# Design review: a minibinder against a DUF4398 domain-containing protein

The target is a DUF4398 domain-containing protein from a Planctomycetota bacterium, and the sequence used may represent a single domain of it.

Target sequence: MKYLIICLIAFSLTGCASLQRALETAERTRDAMEGAGVELRDAMEIAETAREKYMQALKEGDNNKVLAALTALQSAEDERRSRELRFDETRKAFDVAKTELERAKAQDSYLEGVLGLIIGGIVGGGGGFVTGRKRKDR

Starting design, a 69-residue minibinder: SKELEEKAKRVFEENVKELREIGKENGVSEDKVEDGIEILKKIADSKFSPDLKIPLYKDAFRVIAKEFQ

The predicted pose of the binder on its target:
Amino acid sequence: MKYLIICLIAFSLTGCASLQRALETAERTRDAMEGAGVELRDAMEIAETAREKYMQALKEGDNNKVLAALTALQSAEDERRSRELRFDETRKAFDVAKTELERAKAQDSYLEGVLGLIIGGIVGGGGGFVTGRKRKDR
Amino acid sequence: SKELEEKAKRVFEENVKELREIGKENGVSEDKVEDGIEILKKIADSKFSPDLKIPLYKDAFRVIAKEFQ
């Protein structure tokens, strides 16, 4: 009896630590994805500005400005593509972290359910289980 | 894709031909016509993907052709 309860508590603490690590990883990867998203948006704005300068240089008829604007636009599009790849990588990392979080939650919920059944069985059957897991329905 | 590459090449070739015709019709110097074509060639020789080249050609053609007239 004592050793079974101690083992279940130790197992539950392991599941709680695993859930904490999964939560921290999910937050960290979400923050990274948001940061990469800001960088991508900034690169898209730079590329849009470079395209506007290309149009203005065309209207001015200044061939040197047009060629410079095309070079800047190509550089901006290369940067935008690089930021897009980085955003995709951080999004994939966040998706993995979400999957691991769901697994950690499922494991923790299973352990809570098992402990509830054991405690309810010891105390006197179904009444203990129902009492130990109240719902705010009423 | 190859389809977009072929379309971009057709747009380039058509725009070059049309600029030469418009230049002749309006008495534009050959130097000025070649300056306009040089812009189209820079777009063609760039590392832009074909789907980005097509709008760049259209913008350049519209502005340059209007300038000839």

The site spans two helical stretches of the target, joined by a loop at Gly61. Tyr54, Met55, Leu58, Val66, Leu67, Leu70 and Leu73 supply a largely hydrophobic surface, accompanied by polar Asn63, Thr71 and Gln74 and charged Arg51, Lys59, Glu77, Asp78 and Arg81. The binder meets it with its second and third helices and the loop between them.

All structures and shifts in binding described here come from computation, with no measurement behind them. Each candidate is built on, and compared with, the best design so far, called the incumbent.

## 1. Positions 43, 56 and 60

Changing isoleucine 43 to methionine, leucine 56 to methionine and alanine 60 to valine makes predicted affinity fall sharply. In the starting design, Ile43 rests on the target's Leu70, Leu56 on its Tyr54 and Leu73, and Ala60 on its Leu58. The candidate has no reliable bound arrangement. All the replacements are hydrophobic, which suggests that shape matters on this surface, though no single swap can be blamed.

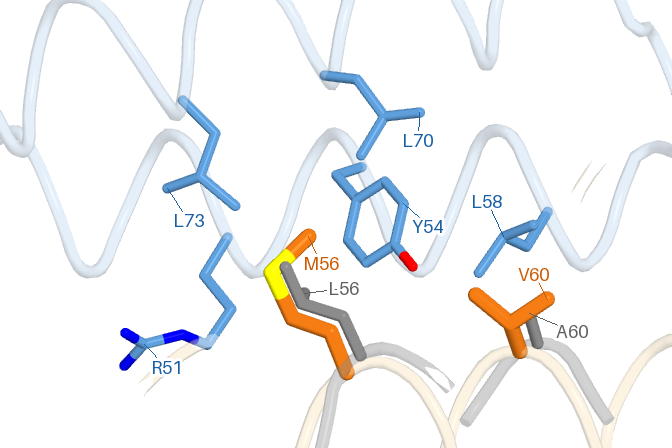
Leucine 56 to methionine and alanine 60 to valine near target Tyr54, Leu58 and Leu73, with old side chains gray, new ones orange and target residues blue. In every panel, a dashed line is a polar contact in that particular model; some don't hold up in repeat predictions, and the text doesn't count them.

## 2. Position 59

Aspartate 59 to serine is predicted to diminish binding greatly. The aspartate, on the third helix, forms a salt bridge with the target's Arg51 and lies against its Met55. With serine, the binder cannot be placed with confidence. A shorter, uncharged side chain probably sacrifices both reach and electrostatic attraction.

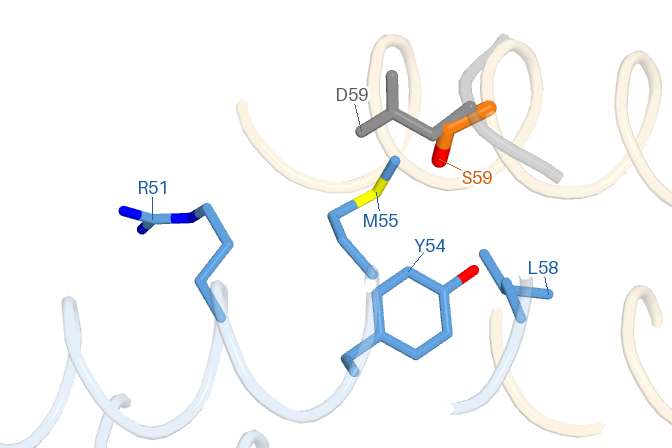
Aspartate 59 to serine, with target Arg51, Tyr54, Met55 and Leu58.

## 3. Position 47

Predicted affinity rises on swapping lysine 47 to arginine. Like the lysine, this loop arginine leans on the target's Gln74 and hydrogen-bonds to it through the backbone, but it adds a salt bridge to the target's Asp78. Its broad guanidinium group plausibly reaches the carboxylate more easily. The binder's Lys42 also gains contact with target Leu70 and a hydrogen bond to target Thr71. This candidate becomes the incumbent.

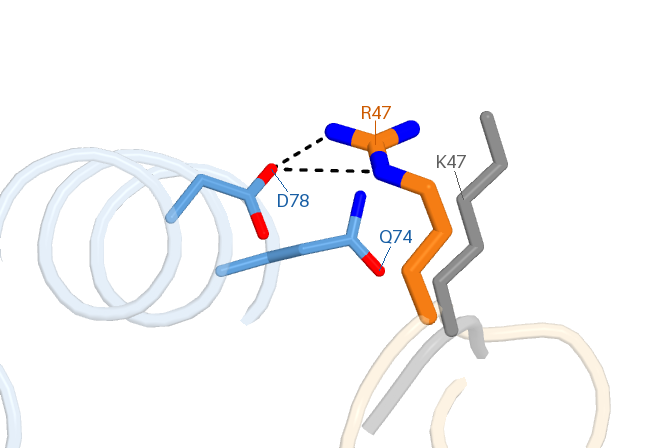
Lysine 47 to arginine beside target Gln74 and Asp78.

## 4. Position 56

The candidate with leucine 56 to valine underperforms heavily in silico. Leu56 sits against the target's Tyr54 and Leu73, and its backbone hydrogen-bonds to that tyrosine. Valine yields no dependable complex. Being shorter and branched close to the backbone, it may fail to span the two target side chains, and it is also less suited to a helix.

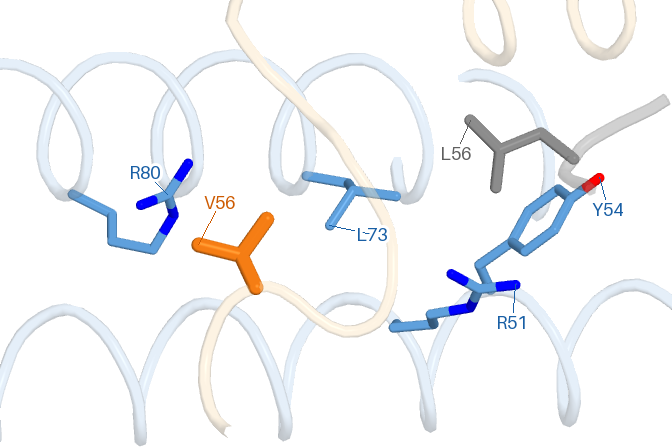
Leucine 56 to valine, overlaid on the incumbent's pose, with target Arg51, Tyr54 and Leu73.

## 5. Position 36

Glycine 36 to phenylalanine is expected to reduce affinity substantially. The glycine, in the second helix, only grazes the target's Asn63, and the variant's placement is uncertain. So faint a contact does not explain the loss, although a large ring might disturb the binder's own packing.

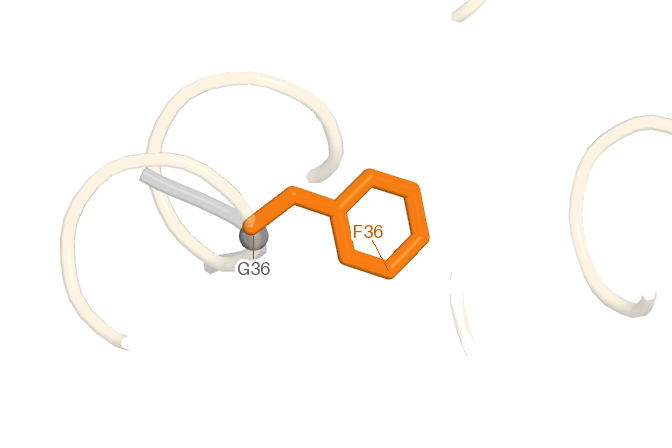
Glycine 36 to phenylalanine, overlaid on the incumbent's pose, with no target residue near enough to draw.

## 6. Positions 47, 48 and 55

With arginine 47 to alanine, phenylalanine 48 to alanine and proline 55 to phenylalanine, predicted affinity decreases steeply. In the incumbent, Arg47 pairs with target Asp78, Phe48 covers target Leu73, Gln74 and Glu77, and Pro55 brushes target Arg51. No convincing complex emerges. Stripping two large side chains from the loop is a likely cause, but their effects cannot be separated from that of the new ring at 55.

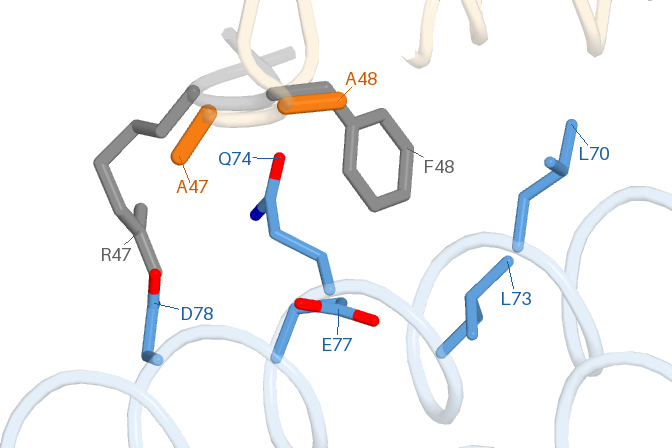
Arginine 47 to alanine and phenylalanine 48 to alanine, overlaid on the incumbent's pose, with target Leu73, Gln74, Glu77 and Asp78.

## 7. Position 52

Swapping leucine 52 to phenylalanine brings a large fall in predicted affinity. The leucine lies along the target's Glu77, whereas the phenylalanine variant finds no well-defined position on the target. A rigid, wider ring may not fit the space that leucine occupies.

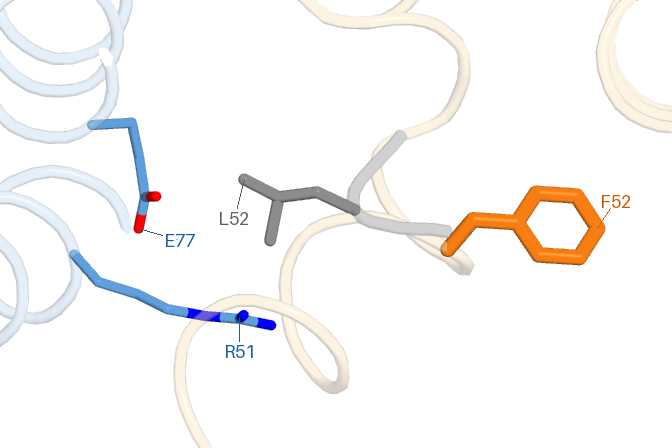
Leucine 52 to phenylalanine, superposed on the incumbent's pose, with target Arg51 and Glu77.

## 8. Positions 39, 47 and 63

Together, isoleucine 39 to asparagine, arginine 47 to lysine and valine 63 to alanine are predicted to diminish binding severely. Beforehand, Ile39 touches the target's Val66, Arg47 bridges to its Asp78 and Val63 meets its Leu58. Afterwards the docking is unreliable. The starting design docks with lysine at 47, so the loss of hydrophobic bulk at 39, 63 or both probably contributes.

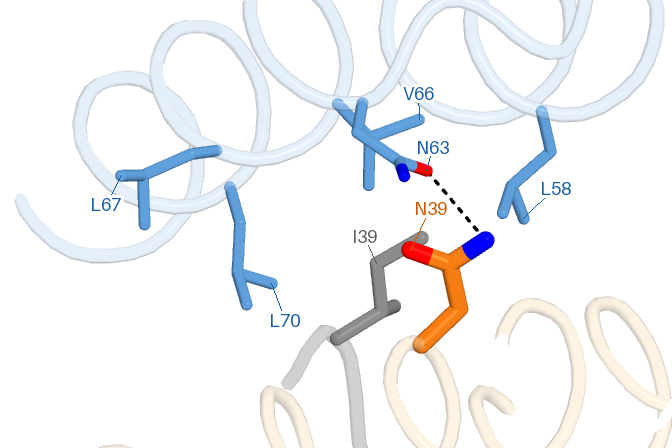
Isoleucine 39 to asparagine among target Leu58, Asn63, Val66, Leu67 and Leu70.

## 9. Position 52

Leucine 52 to asparagine underperforms by a wide margin in silico. The leucine's contact with target Glu77 gives way to a complex too uncertain to interpret. Asparagine could in principle hydrogen-bond to a glutamate, but the result suggests that nonpolar contact with that side chain, or leucine's preference for helices, is worth more.

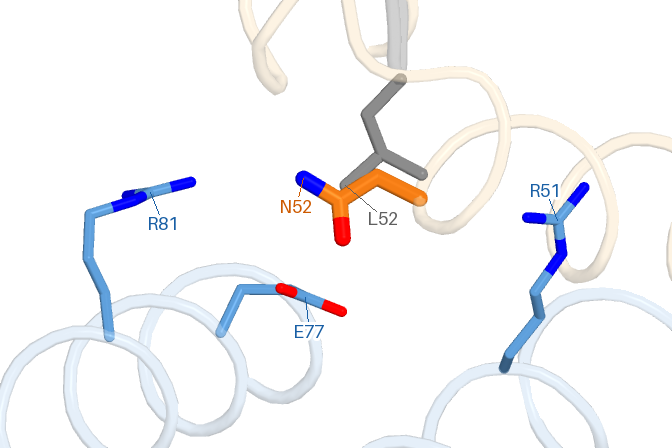
Leucine 52 to asparagine, superposed on the incumbent's pose, with target Arg51, Glu77 and Arg81.

## 10. Position 67

Glutamate 67 to glutamine is expected to enhance affinity. The glutamate only skims the target's Gly61, while glutamine hydrogen-bonds to the backbone of the target's Leu58. An amide can donate a hydrogen to a backbone carbonyl and a carboxylate cannot, which likely accounts for the gain. Gln67 joins Arg47 in the incumbent.

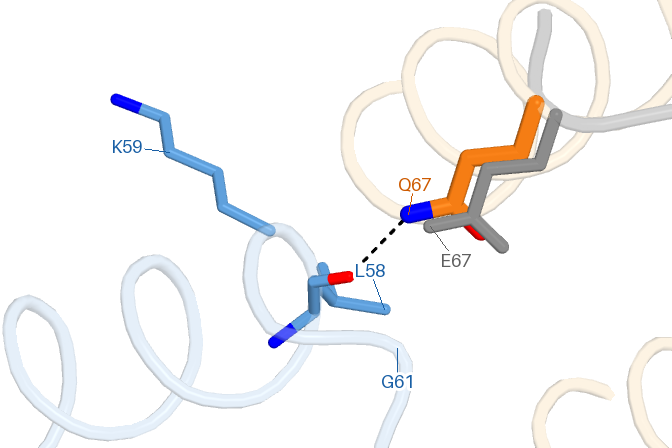
Glutamate 67 to glutamine near target Leu58, Lys59 and Gly61.

## 11. Positions 35, 55 and 58

Combining aspartate 35 to glycine, proline 55 to lysine and lysine 58 to glutamine increases predicted affinity. The contacts do not show why. Gly35 loses most of the aspartate's contact with target Asn63, Lys55 puts a positive charge near target Arg51, which proline hardly reached, and binder residue 58 has no consistent partner in either form. Removing proline may steady the third helix, but no swap is isolated. All three are carried forward.

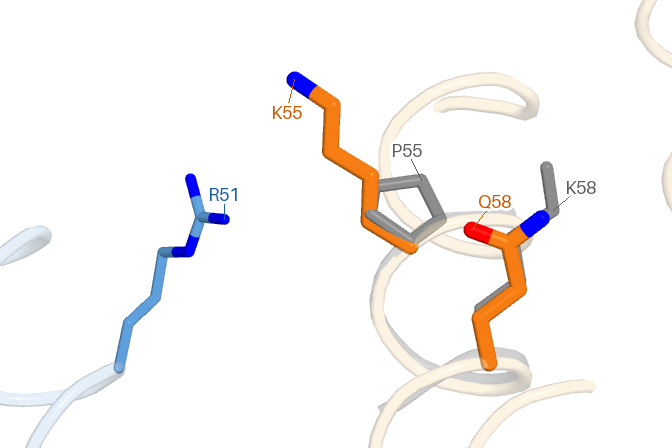
Proline 55 to lysine and lysine 58 to glutamine, with target Arg51.

## 12. Positions 56, 60 and 64

Predicted affinity falls a long way with leucine 56 to tryptophan, alanine 60 to tryptophan and isoleucine 64 to leucine. The binder docks differently. Residue 56 leaves the target's Tyr54 and Leu73 for its Ile46, Ser75 and Glu79, and residue 60 leaves the target's Leu58 for its Ala50, Lys53 and Ala72. Residue 64 loses target Leu58 without finding a steady replacement. The two indole rings are probably too bulky for the original fit, though their individual effects are unknown.

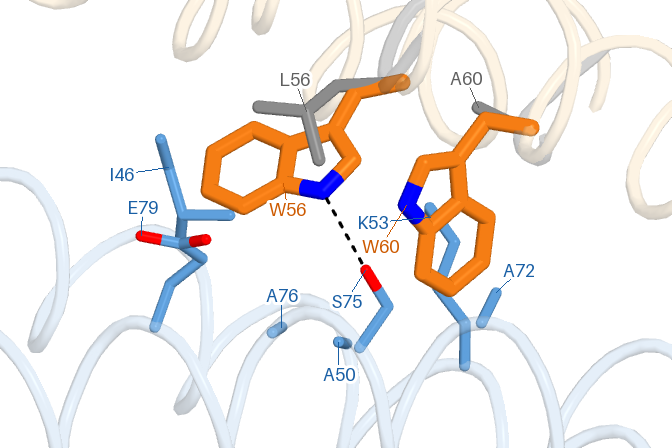
Leucine 56 to tryptophan and alanine 60 to tryptophan, with the incumbent overlaid on the new pose, near target Ile46, Ala50, Lys53, Ala72, Ser75 and Glu79.

## 13. Position 48

Phenylalanine 48 to aspartate is expected to reduce affinity greatly. The incumbent's ring lies across the target's Leu70, Leu73, Gln74 and Glu77, and aspartate trades this for a salt bridge with target Arg81. The loop also loosens: binder Ser46 loses its hydrogen bond to target Gln74, and binder Arg47 loses its packing there and its bridge to target Asp78. Neither the new ion pair nor an added contact between binder Ile39 and target Leu67 appears to compensate.

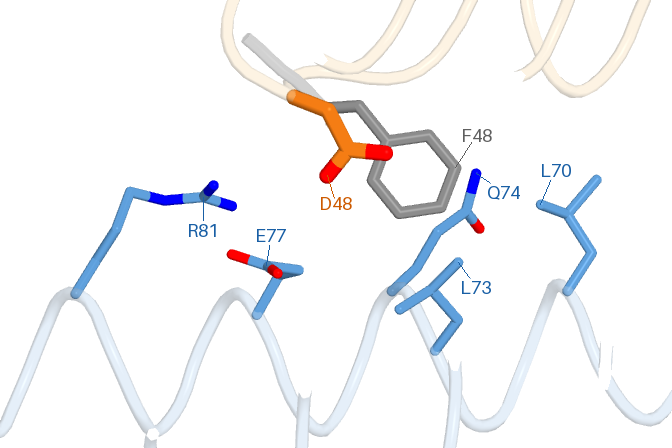
Phenylalanine 48 to aspartate, with target Leu70, Leu73, Gln74, Glu77 and Arg81.

## 14. Position 48

In silico, phenylalanine 48 to valine underperforms markedly. Of the ring's partners on the target, valine keeps only Gln74. The binder's Glu38 also parts from target Leu67, and its Lys42 from target Leu70 and Thr71. Hydrophobicity alone seems insufficient here, and the ring's breadth may help seat the second helix too.

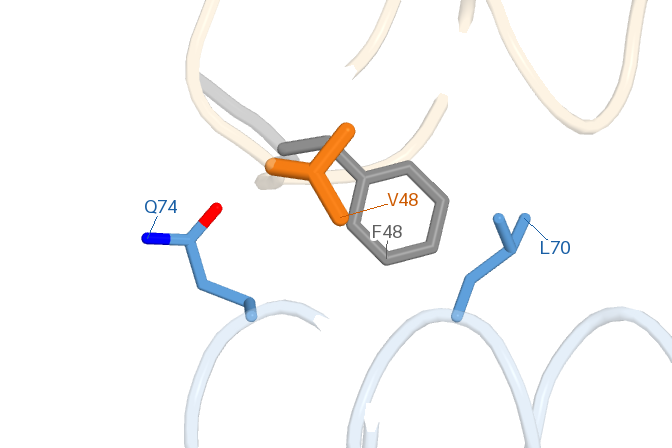
Phenylalanine 48 to valine, with the incumbent overlaid on the new pose, beside target Leu70 and Gln74.

## 15. Position 52

Predicted affinity decreases with leucine 52 to glutamate. The new carboxylate bridges to the target's Arg81 but sits close to its Glu77, the leucine's former partner. Binder Ile39, Ser46 and Phe48 lose contacts with target Asn63, Gln74 and Leu70 respectively, although the backbone of binder Gly35 gains a hydrogen bond to that asparagine. Repulsion and lost packing plausibly outweigh the new bonds.

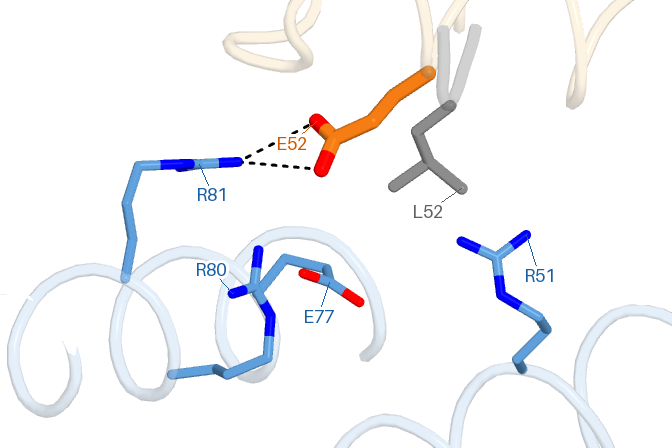
Leucine 52 to glutamate, with target Arg51, Glu77, Arg80 and Arg81.

## 16. Positions 35, 59 and 67

Glycine 35 to arginine, aspartate 59 to glutamate and glutamine 67 to lysine leave predicted affinity essentially unchanged. Arg35 settles against target Asn63, which glycine scarcely reaches. Asp59 by now contacts only the target's Met55, and glutamate adds its Tyr54 and restores the bridge to its Arg51. Lys67 bonds to the target backbone at Lys59 as well as Leu58. Binder Ile64, however, loses target Leu58, perhaps offsetting these gains. The incumbent stays.

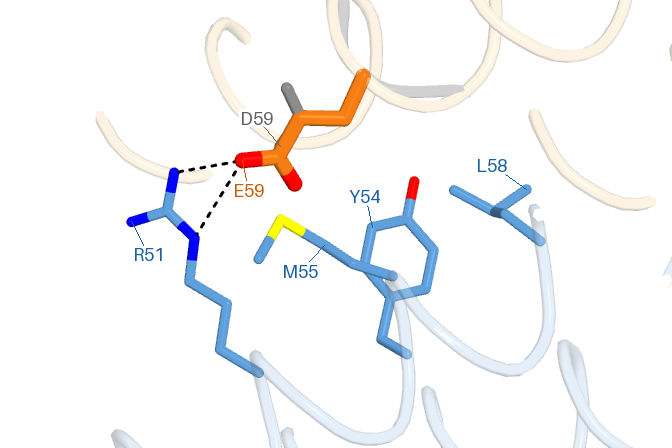
Aspartate 59 to glutamate near target Arg51, Tyr54, Met55 and Leu58.

## 17. Position 55

Lysine 55 to valine performs on a par with the incumbent in silico. Valine removes the positive charge beside the target's Arg51 and makes only glancing contact with it. That apparent repulsion therefore seems to cost little, possibly because lysine can turn toward solvent. Lys55 is retained.

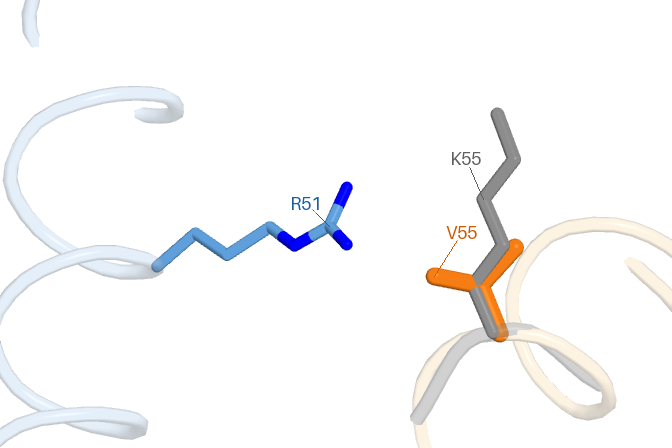
Lysine 55 to valine beside target Arg51.

## 18. Position 60

Alanine 60 to isoleucine is predicted to diminish binding. Isoleucine keeps the alanine's contact with the target's Leu58 and reaches its Tyr54 too. On the binder's second helix, though, Glu38 and Ile39 lose target Leu67 and Asn63, and Lys42 loses its hydrogen bond to target Thr71. Extra bulk on one helix may lever the other away.

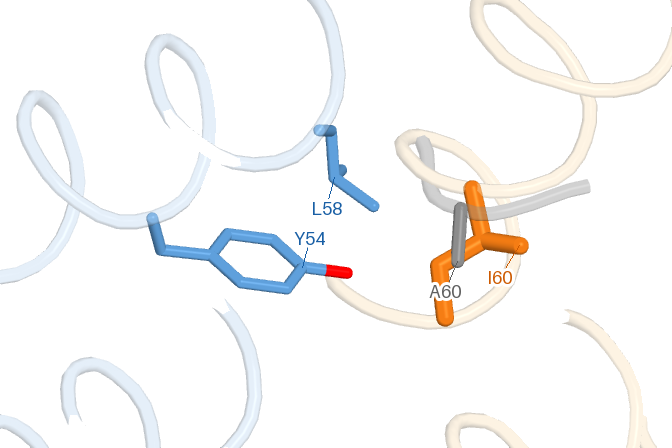
Alanine 60 to isoleucine, with target Tyr54 and Leu58.

## 19. Position 38

Predicted affinity holds roughly steady after swapping glutamate 38 to leucine. Both side chains rest on the target's Leu67. The glutamate's methylene groups may already provide what packing is available there, and the swap is not kept.

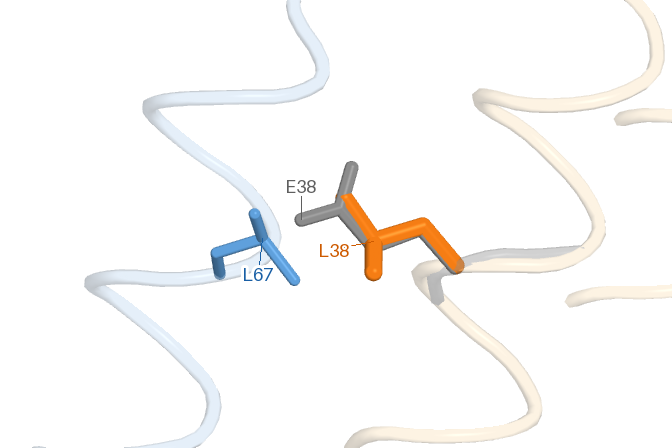
Glutamate 38 to leucine beside target Leu67.

## The best design and what the target wants

The best design is candidate 11, whose predicted affinity is far above that of the start and whose interface is modelled with confidence. It carries aspartate 35 to glycine, lysine 47 to arginine, proline 55 to lysine, lysine 58 to glutamine and glutamate 67 to glutamine.

Final sequence: SKELEEKAKRVFEENVKELREIGKENGVSEDKVEGGIEILKKIADSRFSPDLKIKLYQDAFRVIAKQFQ

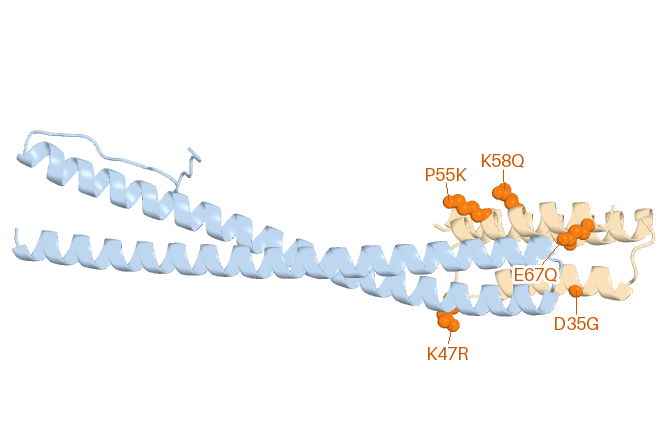
The final complex, with the target pale blue, the binder pale orange and side chains that differ from the start as orange spheres.

The predictions favor a closely fitted hydrophobic center: phenylalanine at binder position 48 over the target's Leu70, Leu73 and Gln74, leucine at 52 along its Glu77, leucine at 56 against its Tyr54 and Leu73, and a small alanine at 60 on its Leu58. The binder's Ile39, Ile43, Val63 and Ile64 extend this patch, though they change only in combined swaps and their separate value is uncertain.

Around that center, the predictions favor arginine at 47 to reach target Asp78, a hydrogen-bond donor at 67 for the backbone of target Leu58, and an acidic residue at 59 near target Arg51 and Met55. Binder positions 38 and 55 appear more tolerant.

The changes to avoid are added bulk at binder positions 36 and 60, smaller side chains at 48, 56 and 59, and aromatic or polar replacements at 52. In these models, a salt bridge to the target's Arg81 does not repay the hydrophobic packing given up to make it.